Side-chain swaps in a minibinder against a putative pterin-4-alpha-carbinolamine dehydratase

The target was a putative pterin-4-alpha-carbinolamine dehydratase from Actinomycetota, and the binder was an 83-residue miniprotein.

Target sequence: MSTPEGWREEDDALVREFELASFPAAIAFVSCVAELAERENHHPDIDIRYRRVTVRWTTHSEGGVTERDREMASRTSACEPT

Starting binder: MIKLENEALKKLSLKEMLEIIGEFLLKQQEENGGEIEIEVRFRPKNPSNPSDPSDPDNYEEVRVSFSTKEDKEEFKEYLKKLR

In silico complex, binder last:
Amino acid sequence: MSTPEGWREEDDALVREFELASFPAAIAFVSCVAELAERENHHPDIDIRYRRVTVRWTTHSEGGVTERDREMASRTSACEPT
Amino acid sequence: MIKLENEALKKLSLKEMLEIIGEFLLKQQEENGGEIEIEVRFRPKNPSNPSDPSDPDNYEEVRVSFSTKEDKEEFKEYLKKLR
């Protein structure tokens, strides 16, 4: 199983922290992830601490990380501004 | 810290809810210097069923931390305006 670049597997989930340039940038990033989650009907856990956003993907019904979670993690990374 | 299970918030998209909460918390930080912390979780109510966010037994949980009890009460009053 291949963990997407920048992510780590922790406690049966894929986890990554993102540091955004500002709090509004953090909210815009989370809004991008939220839109993705709504369209795919699969949602992550999100923790926002000012400019730092932690995203956690897992599939609760499967009890751990699935290929869908790896795909969503990669697409989450694409929400990060350059 | 409060859980945002208010019925008015359930009618908003997650994006809309986060923008409202974020604007409020940013003002609180500017005025009072507190930390901004928001936690979003999606949880099935019955873990033995496949997870489905559209299932009425599933729920979205948003937790927000406040610097003082007065700020927490002010936010609760703000939420009532969303109904």

The target's site combined a helix face (Phe23, Ile27, Val30, Ser31, Ala34) with a strand running from Asp45 to Arg49, flanked by loop residues His43, Pro44 and Tyr50. The binder's second helix lay against that face, and its first strand paired with the target's strand through backbone hydrogen bonds. All structures and binding effects here were predicted, not measured. In each round, a script made swaps in the baseline, meaning the best design so far.

1. With valine in place of Lys15, glutamate in place of Gln29 and isoleucine in place of Asn32, the design ranked lower than the baseline. Along the binder's second helix, Lys15 had rested against target Ser31 and Gln29 against target Tyr50, while Asn32 had no stable partner. The variant could not be placed reliably on the target, so its new contacts were unknown.

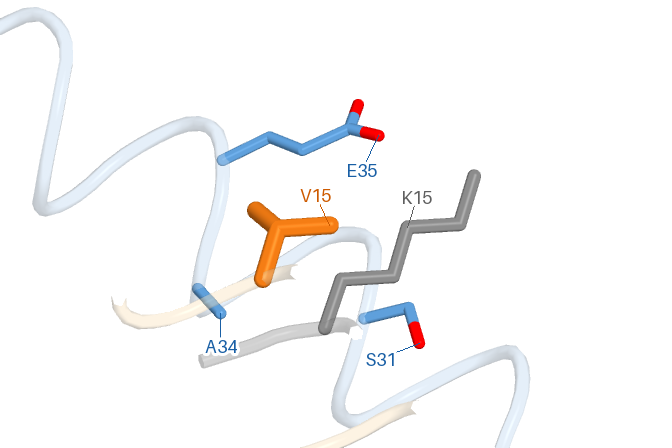
Valine in place of Lys15 near target Ser31, Ala34 and Glu35, with the old side chain gray, the new one orange and target residues blue. These views use one predicted model apiece and draw its polar contacts as dashes; the text counts only contacts that most of the models share.

2. Valine in place of Leu18 and isoleucine in place of Glu39 ranked lower. Leu18 had reached from the binder's helix to target Val30, whereas strand residue Glu39 only grazed target Ile46. No dependable binding position emerged, but valine is shorter than leucine and may have left a gap between the helices.

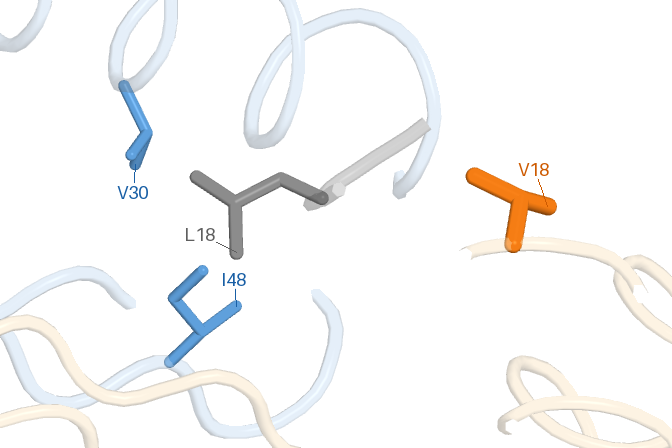
Valine in place of Leu18, overlaid on the baseline's pose, with target Val30 and Ile48.

3. Tyrosine in place of Gly34, tryptophan in place of Glu37 and isoleucine in place of Glu39 together ranked lower. The swaps removed a salt bridge between binder Glu37 and target Arg49, but also Glu37's likely repulsion from target Asp47. Gly34, in a binder loop, had made no lasting contact. With the new arrangement uncertain, no single swap could be blamed.

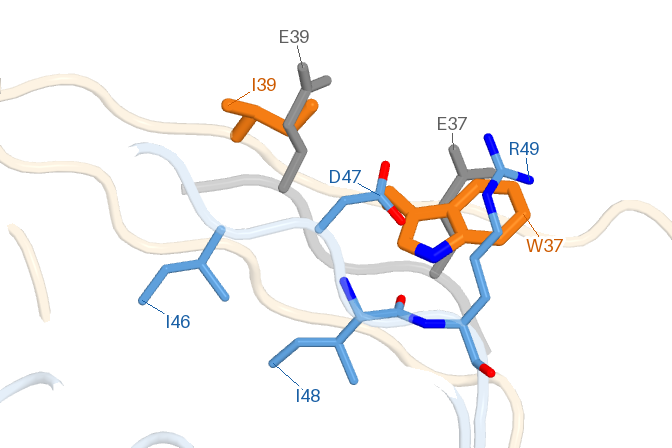
Tryptophan in place of Glu37 and isoleucine in place of Glu39, overlaid on the baseline's pose, with target Ile46 through Arg49.

4. The design with glutamine in place of Glu19, asparagine in place of Arg43 and valine in place of Pro53 ranked lower. Only Pro53, in a binder loop, had made a substantial contact, with target His43. Proline restricts the backbone, so losing it may have loosened that loop, though the modelled complex was too uncertain to show this.

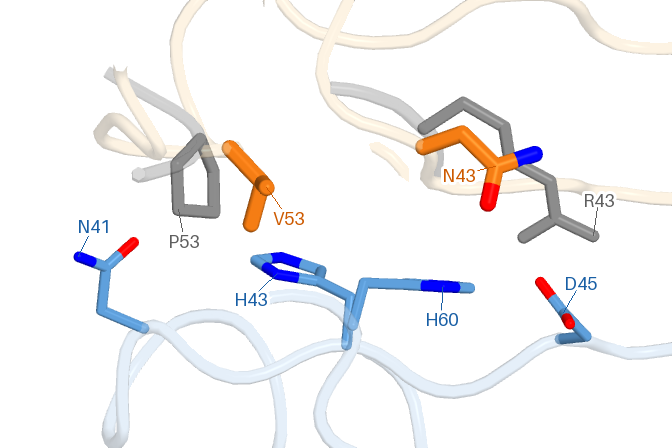
Valine in place of Pro53 and asparagine in place of Arg43, near target Asn41, His43, Asp45 and His60.

5. Isoleucine in place of Glu37, paired with valine in place of Ile38, ranked lower. Binder Ile38 had met target Ile48 through both backbone hydrogen bonding and side-chain packing. The variant found no convincing fit. Both new residues suit strands, so reduced packing or the lost salt bridge to target Arg49 seemed likelier causes than a broken strand.

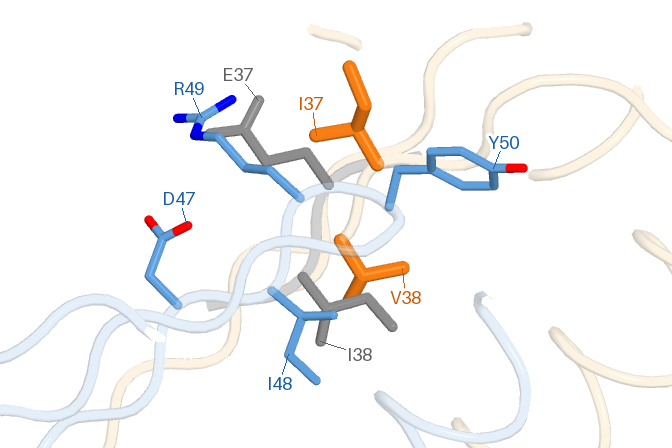
Valine in place of Ile38 and isoleucine in place of Glu37, beside target Asp47 through Tyr50.

6. Putting tyrosine in place of Ile38, tyrosine in place of Phe42 and glutamine in place of Arg43 lowered the ranking. On the binder's strand, Ile38 had lain against target Ile48, and Phe42 against target His43 and Pro44. Each tyrosine added bulk and a hydroxyl that is costly to bury unpaired, a possible explanation that the unresolved pose left untested.

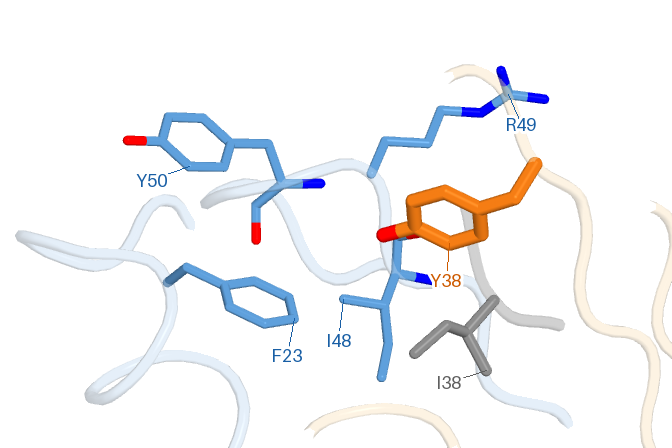
Tyrosine in place of Ile38, overlaid on the baseline's pose, with target Phe23, Ile48, Arg49 and Tyr50.

7. Leucine in place of both Gly22 and Phe42 ranked lower. Gly22, in the binder's helix, had just brushed target Phe23. A leucine there may have crowded the helices, or the other may have fitted target His43 and Pro44 poorly. There was no trustworthy pose to distinguish these ideas.

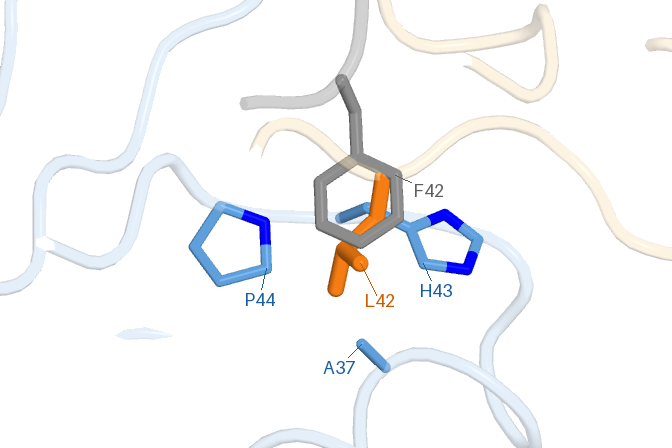
Leucine in place of Phe42, near target Ala37, His43 and Pro44.

8. This round combined valine in place of Ile38, tyrosine in place of Val40 and tyrosine in place of Arg43, and it ranked lower. Binder Val40 had hydrogen-bonded to target Ile46, backbone to backbone. Positions 38 and 40 shared one face of the binder's strand, so shrinking one while greatly enlarging the other may have made that face uneven. The variant's placement remained doubtful.

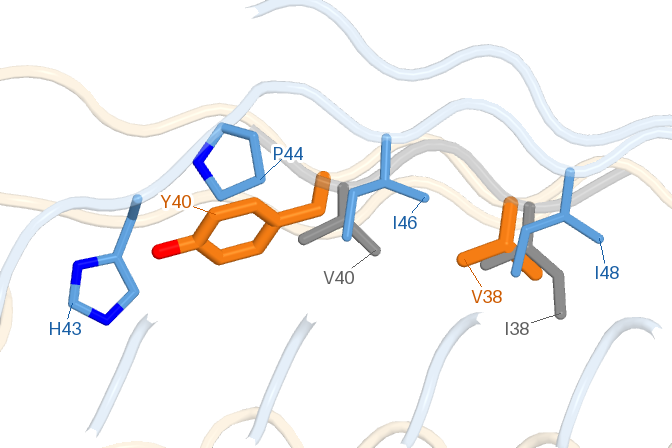
Valine in place of Ile38 and tyrosine in place of Val40, near target His43, Pro44, Ile46 and Ile48.

9. A lower rank followed from leucine in place of Ile36 and tryptophan in place of Arg43. Just before the binder's strand, Ile36 had nestled against target Phe23 and Tyr50 and hydrogen-bonded to the latter's backbone. Binder Arg43 had no steady partner. New contacts could not be assigned, but leucine's different branching may have suited the aromatic pair less well.

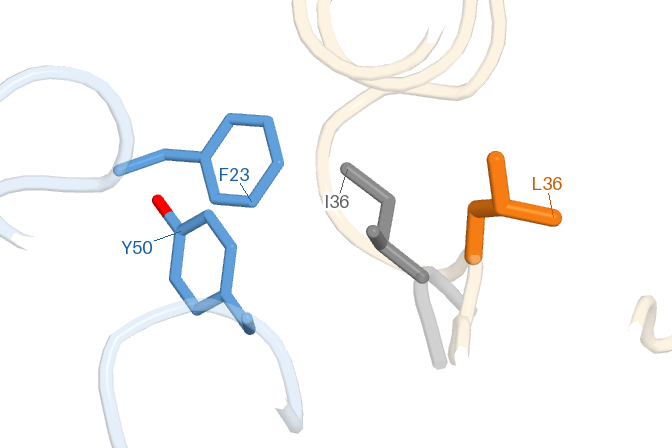
Leucine in place of Ile36, beside target Phe23 and Tyr50.

10. Phenylalanine in place of Ile38, isoleucine in place of Glu39 and glycine in place of Arg41 ranked lower. Glycine removed the side chain that had leaned on target Asp45, and it tends to destabilize strands. The phenylalanine may also have been too large beside target Ile48, although no reliable complex supported either inference.

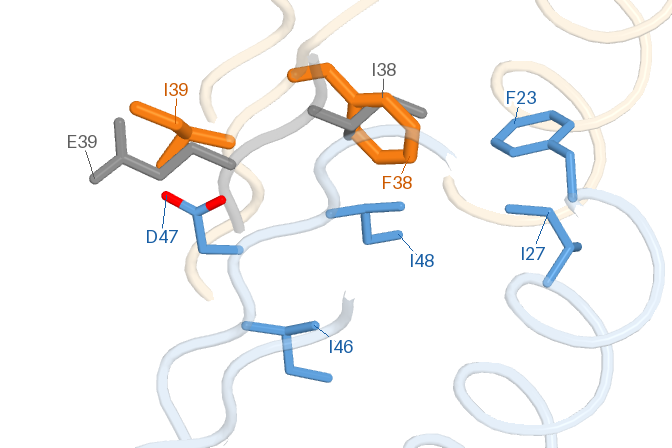
Phenylalanine in place of Ile38 and isoleucine in place of Glu39, near target Phe23, Ile27 and Ile46 through Ile48.

11. With isoleucine in place of Phe42 and lysine in place of Asn49, the binder ranked lower. Its loop residue Asn49 had made no consistent contact, which pointed tentatively to altered packing against target His43 and Pro44. The variant's position on the target was unclear.

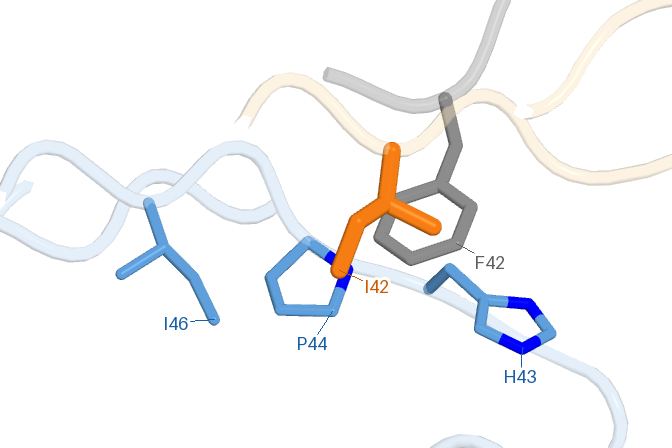
Isoleucine in place of Phe42, near target His43, Pro44 and Ile46.

12. Threonine in place of Lys15 and glutamate in place of Gln29 ranked lower. As in round 1, the helix residues facing target Ser31 and Tyr50 changed together, and no clear pose resulted. Threonine and valine are both short, beta-branched and unfavorable in helices, but the added negative charge could equally have explained both rounds.

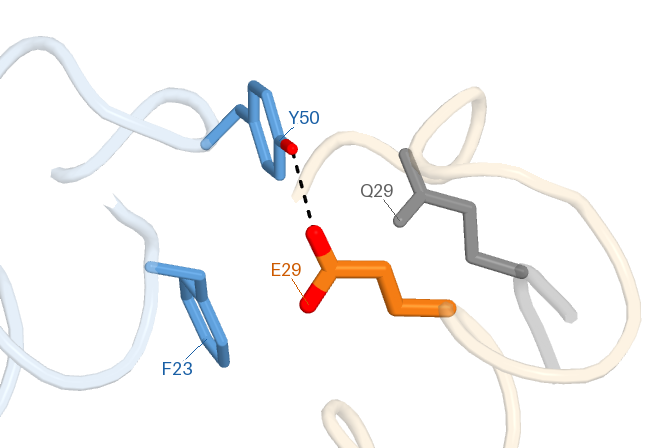
Glutamate in place of Gln29, near target Phe23 and Tyr50.

13. Tryptophan in place of Glu37, isoleucine in place of Val40 and proline in place of Phe42 ranked far higher, and all three entered the baseline. Trp37 lay against target Arg49, giving up the salt bridge but removing a negative charge near target Asp47. Ile40 kept the backbone bond to target Ile46 and, being one carbon larger, added packing against it. Pro42 retained the contacts with target His43 and Pro44 and also met Asp45. The binder shifted: its Lys15 gained packing and a salt bridge with target Glu35, its Arg41 formed a salt bridge with target Asp47, and its Ile36 lost packing against target Tyr50. A closer strand fit plausibly helped, but no swap was isolated, and the same tryptophan had ranked lower in different company in round 3.

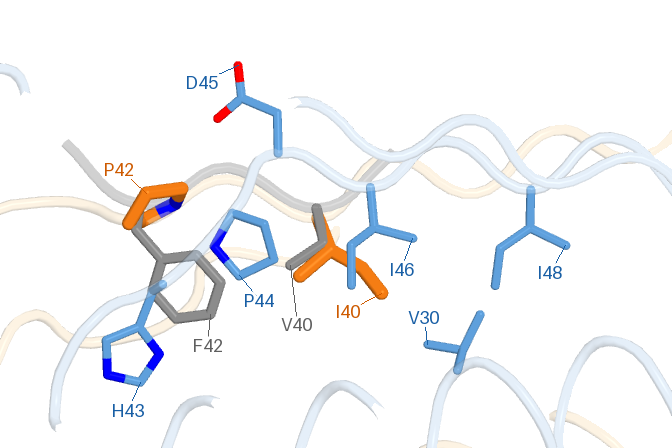
Proline in place of Phe42 and isoleucine in place of Val40, near target Val30, His43 through Ile46, and Ile48.

14. Glutamate in place of Gln29 and tyrosine in place of Gly34 ranked far lower than the new baseline. Binder Gln29 had only skimmed target Tyr50, Gly34 had no regular partner, and the variant could not be positioned with confidence. Contacts therefore explained little. The added charge may have been unwelcome, or the loop may have needed glycine's backbone freedom.

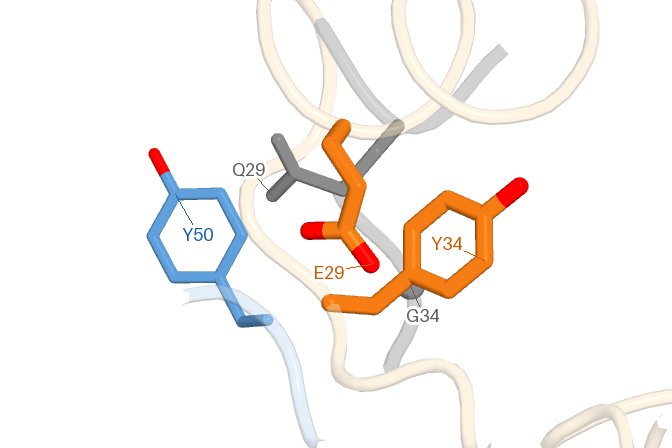
Glutamate in place of Gln29 and tyrosine in place of Gly34, with target Tyr50.

15. The design with asparagine in place of Ser51 and arginine in place of Asn58 ranked higher and became the baseline. In a binder loop, Ser51 had grazed target Ser61, and Asn51 lightly touched both His60 and Ser61. On the binder's second strand, Arg58 gave up a faint contact with target His43. Elsewhere, binder Ile36 regained packing against target Tyr50, while binder Lys15 and Pro42 lost theirs against target Glu35 and Asp45, respectively. These mixed changes did not clearly explain the gain.

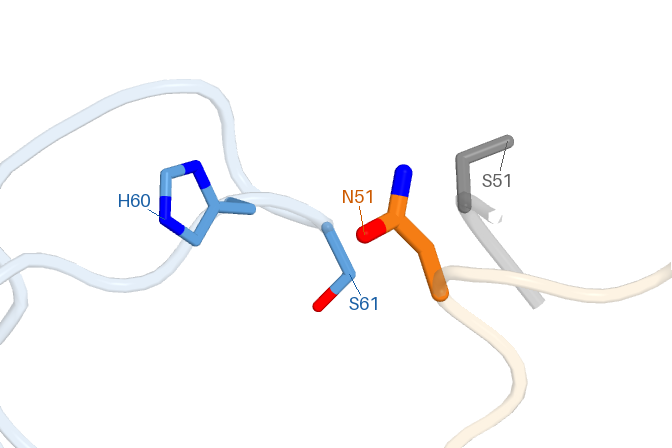
Asparagine in place of Ser51, near target His60 and Ser61.

16. Proline in place of Lys3 and glutamine in place of Glu60 ranked far lower, and neither was kept. On the binder's second strand, Gln60 preserved packing against target His43 and removed a like charge near target Glu38. Binder loop position 3 had no steady contact before or after. However, binder Leu14, Lys15 and Leu26 lost their packing against target Ala34, Ser31 and Phe23, respectively, while binder Leu25 picked up Phe23. The helix seemed less well seated, though which swap caused this was unclear.

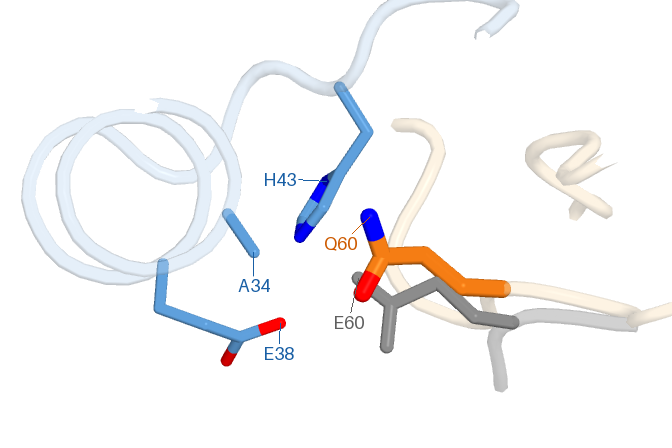
Glutamine in place of Glu60, near target Ala34, Glu38 and His43.

The best design overall came from round 15. It carried Trp37, Ile40, Pro42, Asn51 and Arg58, ranked far higher than the start, and had a confidently predicted interface.

Final binder: MIKLENEALKKLSLKEMLEIIGEFLLKQQEENGGEIWIEIRPRPKNPSNPNDPSDPDRYEEVRVSFSTKEDKEEFKEYLKKLR

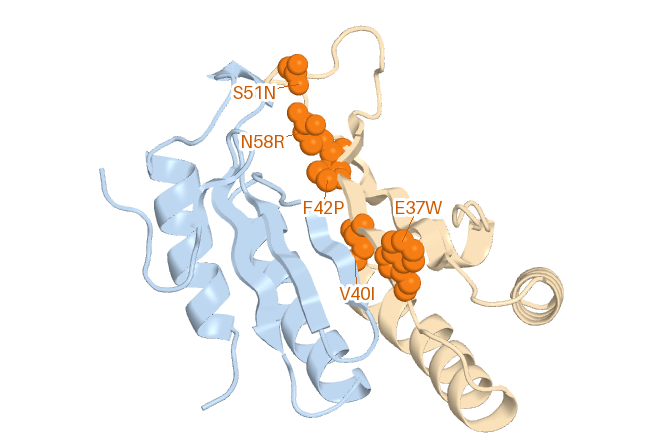
The final complex, with the target pale blue, the binder pale orange and side chains that differ from the start as orange spheres.

The predictions favored a binder that paired its backbone at positions 36, 38 and 40 with target Tyr50, Ile48 and Ile46, with an isoleucine at each adding hydrophobic packing. Around this core, the preferred binder had a broad tryptophan at 37 against target Arg49, a positive arginine at 41 for target Asp47, and a compact proline at 42 against target His43 and Pro44. Its Trp37, Ile40 and Pro42 were supported only as a set, as were Asn51 and Arg58. Its helix covered the target's largely nonpolar face with leucines at 14, 18 and 26, and reached target Ser31 with the long side chain of Lys15.

The predictions disfavored designs that made binder Ile38 smaller or aromatic, shortened Lys15 or Leu18, replaced Gly34, Ile36 or Arg41, or put glutamate at 29, isoleucine at 39, or tyrosine, leucine or isoleucine at 42. Each of these swaps came with others, so the cautions were provisional. Even relieving an apparent charge repulsion brought no predicted benefit in a design that also lost helix packing.